Side-chain edits in a minibinder against a bacterial nucleotidyltransferase domain protein

The target was a bacterial polymerase beta nucleotidyltransferase domain-containing protein. The binding site lay along one face of a helix and extended onto a neighboring strand and nearby loops.

Target sequence: MYKRKLSDMDKKEFINTISDIICLKKDMMFAYIFGSFISKDEFNDIDIGVYINDIEEGTILKYELELECELEAIIRIPVDVRIINNAPISFVYNILRNKVLILDNDKDLRSDFEGLIYKKYFDIQYLRNEYLREIVNAAI

Starting binder, 89 residues: SGPEEYLEKAKKEVKEIAERNPEAEPKLLEFIETAKKFKEMPNGIPDLKKFRHRLEKMIADDSYSEEEKKFFRTMLEATKKAIEENEAQ

A model of the two together, with the target as the first chain:
């Protein structure tokens, strides 16, 4: 019921605005927009995956929620932020399959990260046994 | 009967979960610390409301166990109380 519909030009303006805000964050190495905002005519929110240099374990949730609030205050559309440094392999793979790169402060780091995700994902697919799926996901 | 009562209850629930699943403990403790930090922030009400929304989504997510959902419900009550307390000031 709260699905939104925007033209491609309007979506590009929101992407540019988000990029302008996050480019000021020196700890952010790269970021993607993914999900229904970029893949469908209708969406509920804007999904953003971010890689943060030197993120501390106890600060992840706080960082995500504060960034969501900061972005929402400006763009007035609900935002979901996920730090992807250690997110589940299948989750990150699905981002990489259909995303828009909106920040890239370290191309080598990003390329290494993406390559590692693809390698791990296809290794997991090789071990397709239902029994082993939970074990492989727990290893990430 | 403020948010602190619920935060202490949540700490007990983390210990119960950790007895059976020690790997969950650091992540669940992060929820408690996040709520505390947002409550103490001078302008933390929007952050508390976003945290409340995140907890609601997690409670509705069937990938979490019932004991994890119980913890999220306790955290939801703590967060609601923190919002009420901070809005009253």
């Amino acid at each position: 019921m709260y699905k939104r519909k925007l033209s491609d030009m309007d979506k590009k303006e929101f992407i540019n605005t988000i990029s302008d805000i996050i480019c000021l964050k020196k700890d952010m190495m790269f970021a993607y927009i993914f999900g229904s905002f970029i893949s469908k005519d209708e969406f509920n929110d804007i999904d953003i995956g971010v890689y943060i240099n030197d993120i501390e374990e106890g600060t992840i949730l706080k960082y995500e929620l504060e960034l969501e609030c900061e972005l929402e205050a400006i763009i007035r559309i609900p935002v979901d932020v996920r730090i992807i440094n250690n997110a589940p392999i299948s989750f990150v793979y699905n981002i990489l399959r259909n995303k828009v790169l909106i920040l890239d402060n370290d191309k080598d780091l990003r390329s290494d990260f993406e390559g590692l995700i693809y390698k791990k994902y296809f290794d997991i697919q090789y071990l397709r046994n239902e029994y082993l799926r939970e074990i492989v996901n727990a290893a990430i | 009967s403020g948010p602190e009562e619920y935060l202490e209850k949540a700490k007990k629930e983390v210990k119960e979960i950790a007895e059976r699943n020690p790997e969950a403990e650091p992540k669940l403790l992060e929820f408690i610390e996040t709520a505390k930090k947002f409550k103490e922030m001078p302008n933390g009400i929007p952050d508390l409301k976003k945290f409340r929304h995140r907890l609601e989504k997690m409670i509705a997510d069937d990938s979490y166990s019932e004991e994890e959902k119980k913890f999220f419900r306790t955290m939801l009550e703590a967060t609601k109380k923190a919002i009420e307390e901070n809005e009253a000031q």

Nothing was tested in the lab, so all structures and effects on binding described here were computed.

The target helix offered a hydrophobic strip of Leu61, Leu65 and Cys69, bordered by Lys62 and the acidic Glu64, Glu66, Glu68 and Glu72. The strand contributed Val79 through Arg82. The binder met this surface with its second and third helices, and each trial was built on the running best and compared with it.

Trial 1 made the edit Phe51Leu in the binder's third helix, where the phenylalanine had rested against target Leu61 and Leu65. Predicted binding was greatly improved. Leu51 kept only the contact with Leu65, so the gain did not come from touching more of the target. A smaller hydrophobic side chain may have let the helices settle together more comfortably. This variant became the running best.

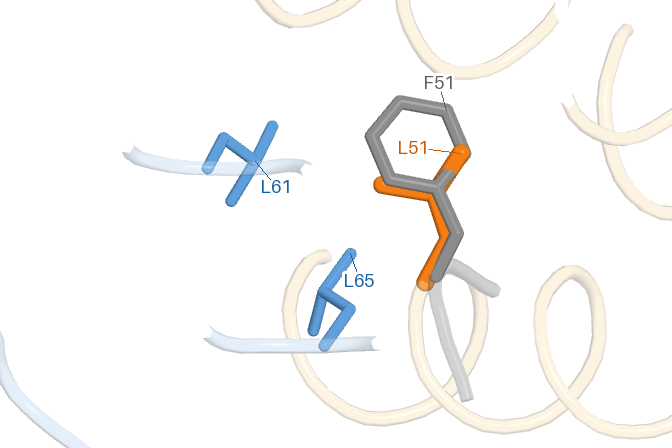
Phe51Leu, with the old side chain in gray, the new one in orange, and target Leu61 and Leu65 in blue. Throughout, dashed lines are the polar contacts of just the one model drawn; the text follows the consensus of the predictions, so the two can differ.

Trial 2 was Thr34Tyr, in the second helix. In the running best, this threonine touched target Leu61 and Lys62. The edit was predicted to destabilize the complex severely. Tyr34 lay against target Lys62, Leu65 and Glu66, and the binder shifted. Binder Lys27 and Glu30 gained salt bridges to target Glu57 and Lys62, respectively, but Glu30 lost a hydrogen bond to the target backbone at Leu61, and binder Lys37 and Phe38 came away from Lys62. The ring was probably too large for the space that threonine had filled.

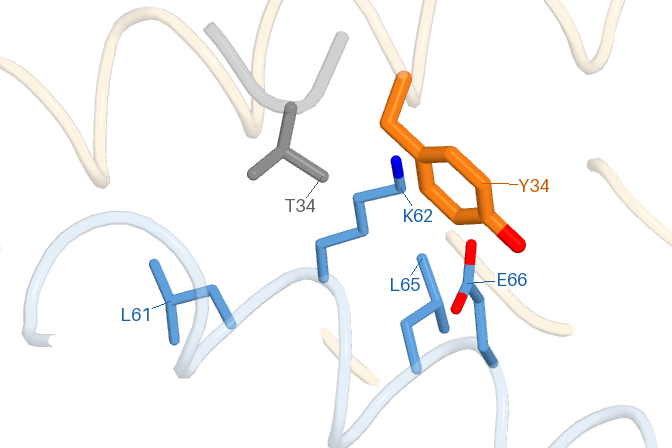
Thr34Tyr beside target Leu61, Lys62, Leu65 and Glu66.

Trial 3 combined two edits, Phe31Arg/Asp47Val. Phe31, in the second helix, had contacted target Leu61, while Asp47, in the third, sat near the similarly charged target Glu66. The pair was computed to be highly unfavorable, and the binder could no longer be placed reliably. Putting a charge against a leucine may have outweighed any relief from removing the acid, but the effects were not separated.

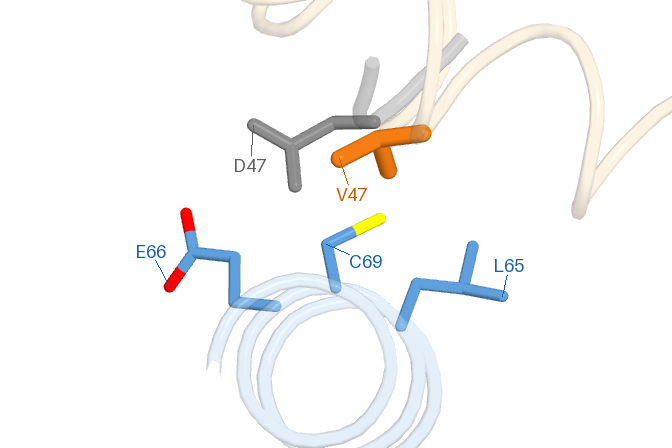
Asp47Val with target Leu65, Glu66 and Cys69.

In trial 4, Lys50Tyr replaced a third-helix lysine that had stretched along target Leu65 and Cys69, formed salt bridges with Glu68 and Glu72, and hydrogen-bonded to the backbone of Val79. Predicted binding was sharply reduced, with no dependable arrangement from which to read new contacts. Lysine likely suited this spot because its carbon chain could cover hydrophobic surface while its charged tip reached the acids. Tyrosine offered no such charge.

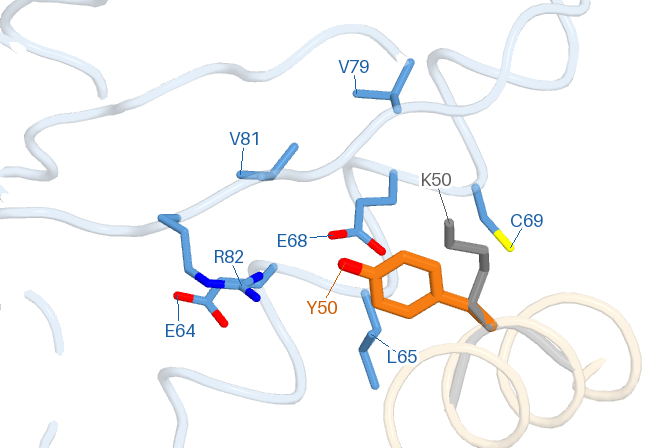
Lys50Tyr laid onto the earlier pose, among target residues including Leu65, Glu68, Cys69 and Val79.

Trial 5 introduced His53Leu/Asn86Lys, in the third and fourth helices. Neither original residue had a consistent contact with the target. Together the edits were predicted to stabilize the complex. The new residues had no consistent partners either, so the contacts did not explain the gain. Leucine and lysine generally favor helices more than histidine and asparagine do, which may have helped the binder hold its shape. Both edits were carried forward, with their separate contributions unknown.

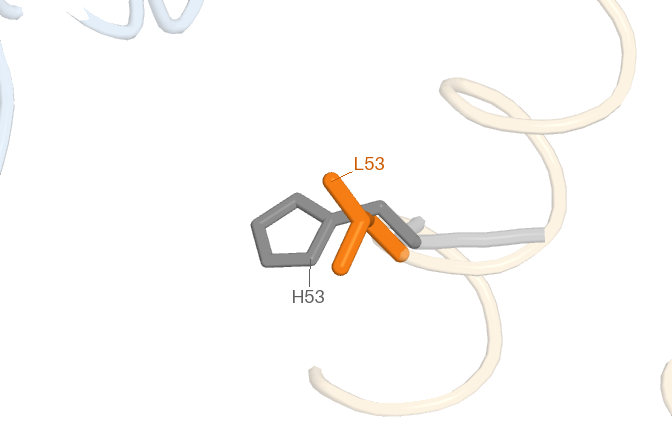
His53Leu, with no target residue close enough to be drawn.

Trial 6, Phe31Val/Phe38Arg, changed two aromatic residues of the second helix. Phe31 had touched target Leu61, and Phe38 had covered target Lys62, Leu65 and Glu66. This combination was computed to be strongly unfavorable, and no well-defined complex emerged. Losing both rings plausibly left too little hydrophobic surface facing the target leucines, although either edit could have caused most of the loss.

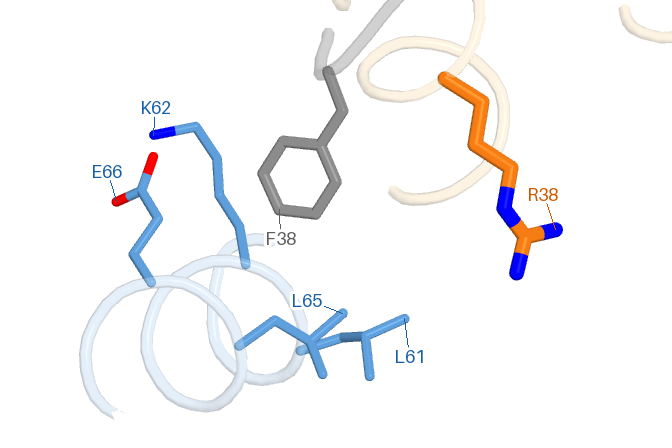
Phe38Arg superimposed on the earlier pose, with target Leu61, Lys62, Leu65 and Glu66.

Arg54Ile followed in trial 7. This third-helix arginine had leaned on target Leu61 and Leu65, paired with Glu64 and Glu68, and hydrogen-bonded to the backbone of Val81. Predicted binding was much reduced. The binder adopted a different pose, with Ile54 against target Tyr118 and Lys119, outside the original site. The move suggested that arginine's polar contacts had helped fix the binder's location, a job that a purely hydrophobic side chain could not do.

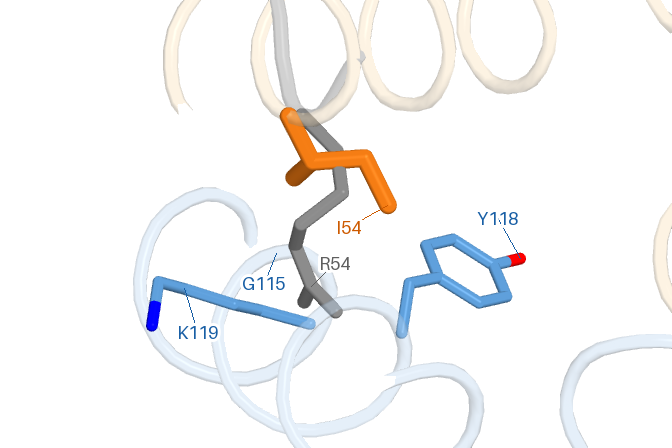
Arg54Ile with the old binder laid onto the new pose, near target Gly115, Tyr118 and Lys119.

Trial 8 reversed a charge in the second helix with Glu30Arg. The glutamate had nestled against target Gly58, Ile60 and Leu61 and hydrogen-bonded to the backbone of Thr59 and Ile60. The edit was predicted to destabilize the complex substantially. Arg30 formed a salt bridge with target Glu57 and still touched Leu61, but the backbone hydrogen bonds were gone. The first turn of a helix exposes backbone NH groups and carries a partial positive charge, so an acid probably suited this end of the target helix much better.

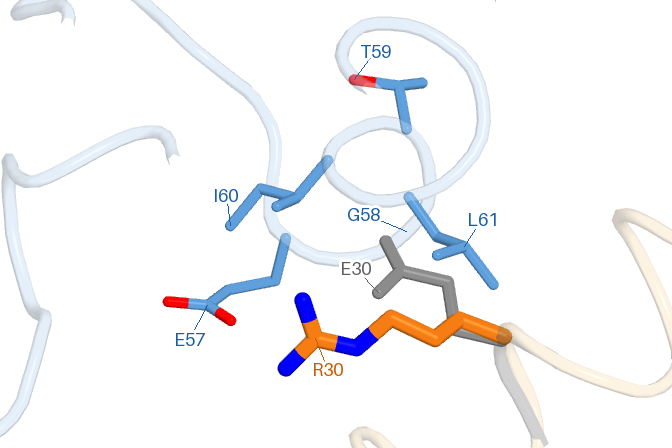
Glu30Arg next to the target segment from Glu57 to Leu61.

Trial 9 was Asp47Pro, at the third-helix aspartate that lay close to target Glu66. Predicted binding was improved. Pro47 made contact with target Cys69 and the like-charge pairing disappeared, although binder Arg54 no longer rested on target Leu61 and Leu65. Relief of repulsion and a small nonpolar contact were the likely reasons. Proline often disrupts helices, but it can fit near the start of one, as it apparently did here. The edit joined the running best.

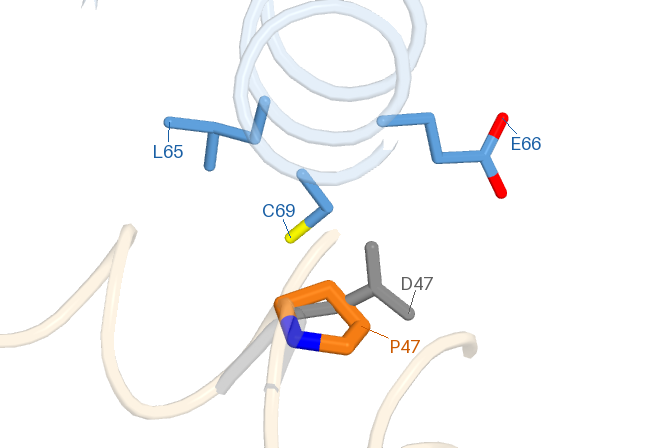
Asp47Pro facing target Leu65, Glu66 and Cys69.

Trial 10 made the edits Phe38Tyr/Arg54Glu. Phe38 still lay over target Lys62, Leu65 and Glu66. Arg54 now formed salt bridges with target Glu64, Glu68 and Asp80 and bonded to the Val81 backbone, with the positive target Arg82 nearby. The result was computed to be very unfavorable, and the binder's position became uncertain. A glutamate facing that acidic cluster would be expected to be repelled, though this trial alone could not exclude an effect of the tyrosine.

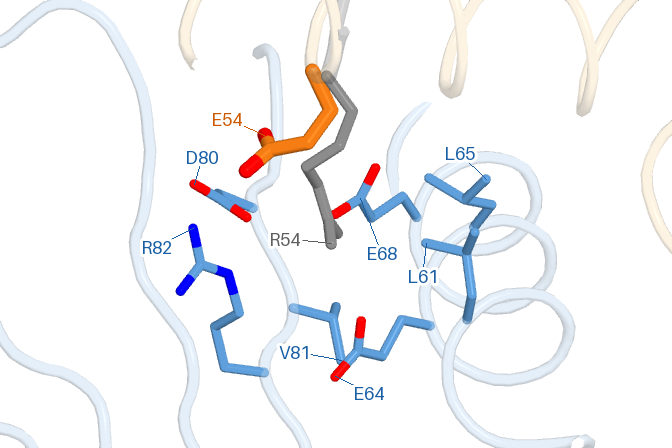
Arg54Glu laid onto the earlier pose, with target residues including Glu64, Glu68, Asp80 and Arg82.

In trial 11 the edits were Glu30His/Lys57Leu. Glu30 had hydrogen-bonded to the target backbone at Ile60 and Leu61, and Lys57, in the third helix, had paired with target Asp45. Predicted binding was reduced by a wide margin. His30 still made backbone hydrogen bonds, to target Gly58, Ile60 and Leu61, while Leu57 found no lasting partner. The cost may have come from losing the negative charge at the start of the target helix, the salt bridge to Asp45, or both.

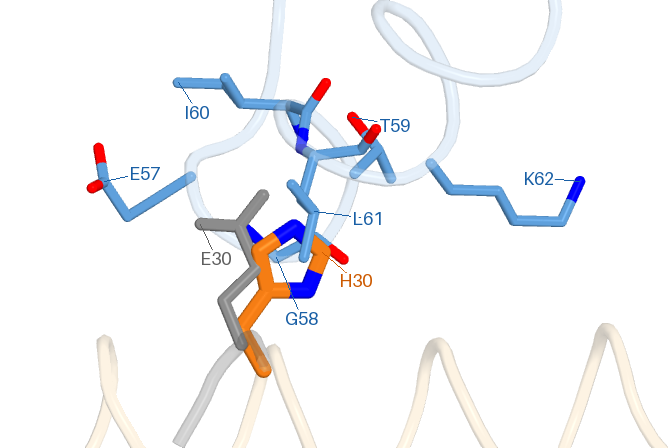
Glu30His alongside target Glu57 through Lys62.

Trial 12, Lys50Ser/Arg54Tyr, replaced the two residues that between them had engaged target Glu64, Glu68, Glu72 and Asp80 and the backbone of the strand. It was predicted to destabilize the complex greatly, and it gave no trustworthy binding geometry. Both replacements could form hydrogen bonds, but neither was charged. The result agreed with the earlier single edits in suggesting that this region needed long, positive side chains.

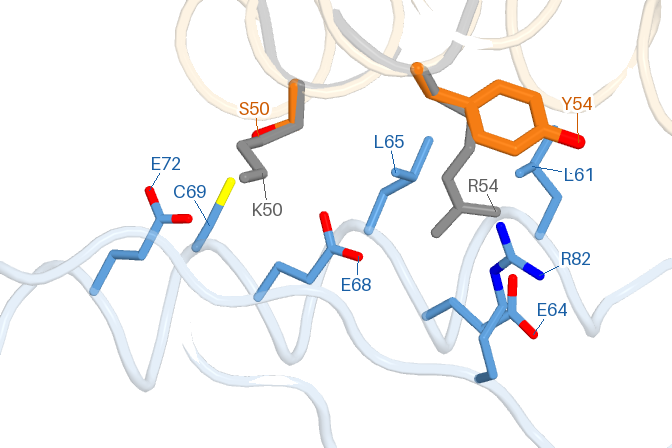
Lys50Ser/Arg54Tyr overlaid on the earlier pose, near target residues including Glu64, Leu65, Glu68 and Glu72.

Trial 13 tested Lys37Val in the second helix, where the lysine had lain against target Lys62. Predicted binding was essentially unchanged. Val37 touched the same residue, which suggested that the contact relied on side-chain carbons more than on charge. The running best kept Lys37.

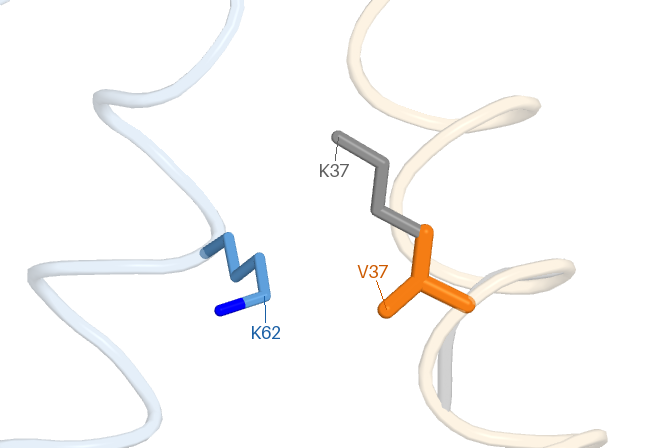
Lys37Val beside target Lys62.

Trial 14 was Glu56Arg, at a third-helix position with no persistent target contact. The edit was computed to be about neutral and was not retained. Arg56 did not engage the target either. Extra positive charge apparently offered little against this acidic site unless it reached a partner.

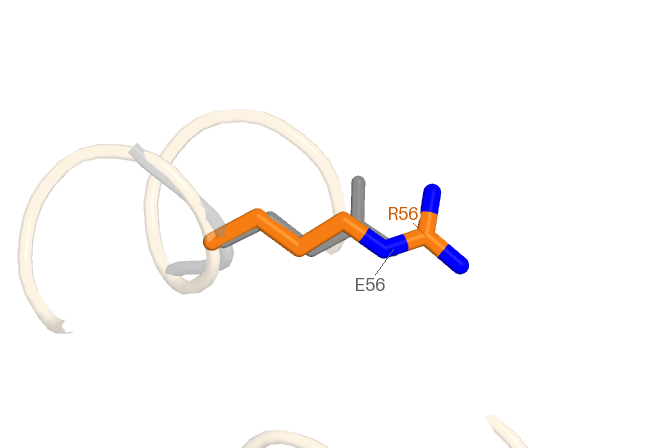
Glu56Arg, with no target residue within drawing range.

Trial 15 paired Phe38Glu/Leu51Ile. Both original residues had touched target Leu65, and Phe38 had also contacted Lys62 and Glu66. Predicted binding was heavily reduced, and the way the two proteins met was left unresolved. Glutamate would have brought an acid close to target Glu66 while removing hydrophobic cover, and the beta-branched isoleucine may have fitted differently from leucine. Neither explanation was isolated.

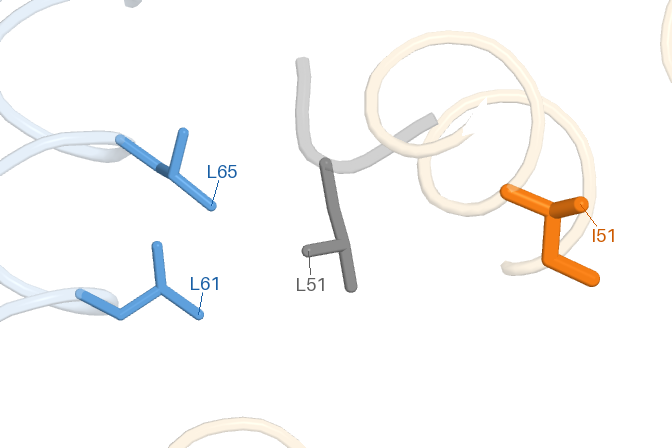
Leu51Ile placed on the earlier pose, with target Leu61 and Leu65.

Trial 16 moved to the first helix with Ala18Arg, where the alanine had no regular contact with the target. The edit was predicted neither to stabilize nor to destabilize the complex appreciably. Arg18 stayed out of the interface, the likely reason for the lack of effect, although binder Arg54 regained contact with target Leu61. The running best stood.

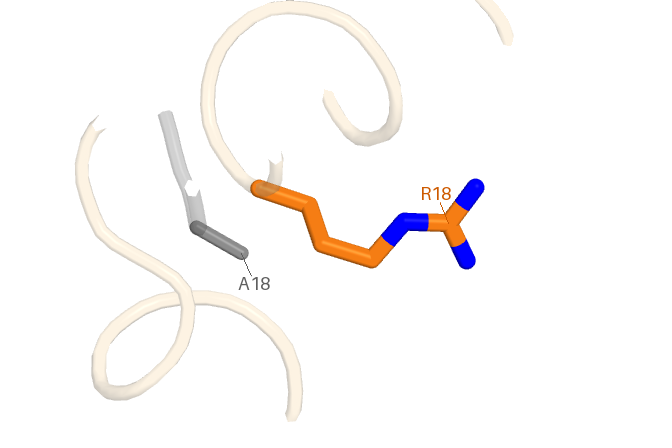
Ala18Arg, with no target residue near enough to show.

Trial 17 made Phe38Tyr alone, adding a hydroxyl to the ring that had covered target Lys62, Leu65 and Glu66. This left predicted binding about the same. Tyr38 touched and hydrogen-bonded to Glu66, which also gained a salt bridge from binder Lys37. These polar contacts may have offset the lost packing against Lys62 and Leu65. The edit was not kept, but its neutrality pointed to Arg54Glu as the main cause of the loss in trial 10.

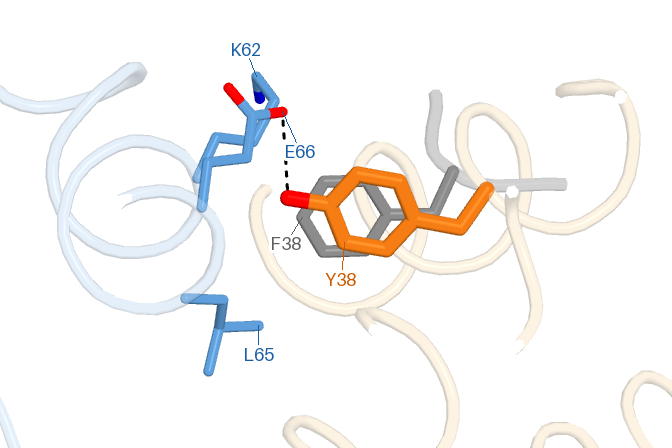
Phe38Tyr with target Lys62, Leu65 and Glu66.

In trial 18, Glu19Lys reversed the charge of a first-helix residue that had no stable partner on the target. It was computed to be neither favorable nor unfavorable to any clear degree. Lys19 found no partner either, while binder Arg54 picked up contact with target Leu65. The charge was probably too far from the site to matter, and Glu19 stayed.

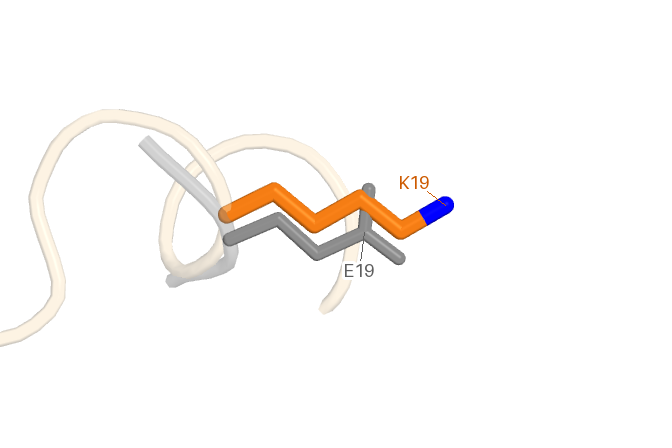
Glu19Lys, with no target residue close enough to appear.

Trial 19, Glu30Asp, shortened the acid that had touched target Gly58, Ile60 and Leu61 and hydrogen-bonded to the backbone of the latter two. Predicted binding was practically unchanged. Asp30 lost its interactions with Ile60 but kept the Gly58 and Leu61 contacts and the hydrogen bond to Leu61. A negative charge at the start of the target helix seemed to matter more than exact side-chain length. The running best retained glutamate.

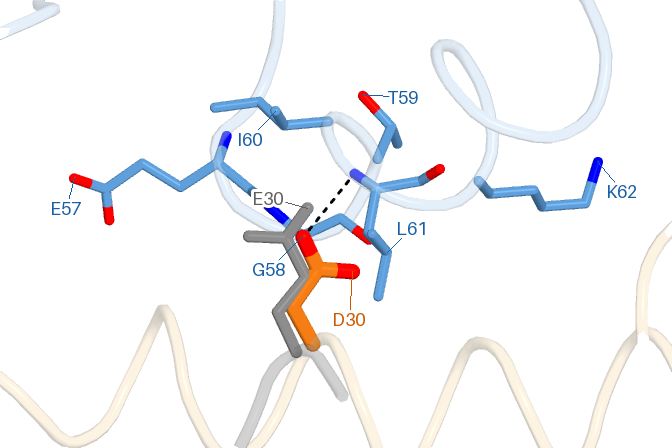
Glu30Asp beside the target stretch from Glu57 to Lys62.

The best design overall came from trial 9 and carried Asp47Pro/Phe51Leu/His53Leu/Asn86Lys. Its predicted binding was greatly improved over the start, and its interface was modelled with confidence.

Final binder sequence: SGPEEYLEKAKKEVKEIAERNPEAEPKLLEFIETAKKFKEMPNGIPPLKKLRLRLEKMIADDSYSEEEKKFFRTMLEATKKAIEEKEAQ

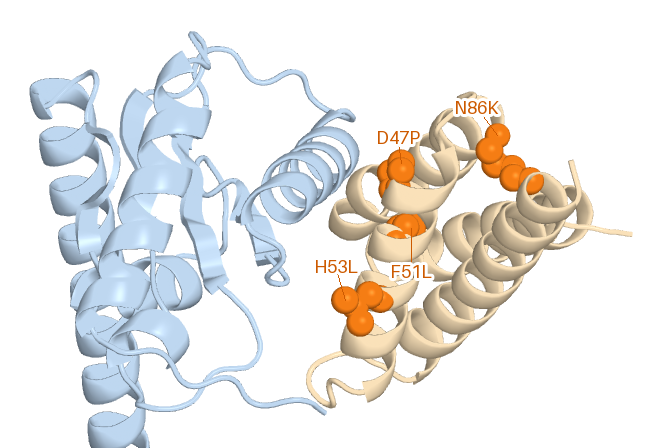
The whole final complex, with the target in pale blue, the binder in pale orange, and side chains that differ from the start as orange spheres.

Taken together, the predictions favored a binder with a closely fitted hydrophobic center and specific charges around it. Over the target's Leu61, Leu65 and Cys69, that meant leucine in preference to phenylalanine at binder position 51, a compact residue such as threonine at 34, an aromatic ring at 38, and proline in place of the acid at 47. Binder Phe31 also covered this strip, though it was never edited alone. Position 37 accepted either lysine or valine.

Around that center, the predictions favored Lys50 and Arg54, long positive side chains that reached both the target's acids and its strand backbone, and glutamate or aspartate at binder position 30 to cap the target helix. Binder Lys57 added a salt bridge to target Asp45, whose separate value remained unknown. They disfavored a bulky ring at 34, a positive charge at 30, loss of the positive charge at 50 or 54, and combinations that put charged residues at 31 or 38. Positive charge added away from the interface, at 18, 19 or 56, brought no predicted benefit.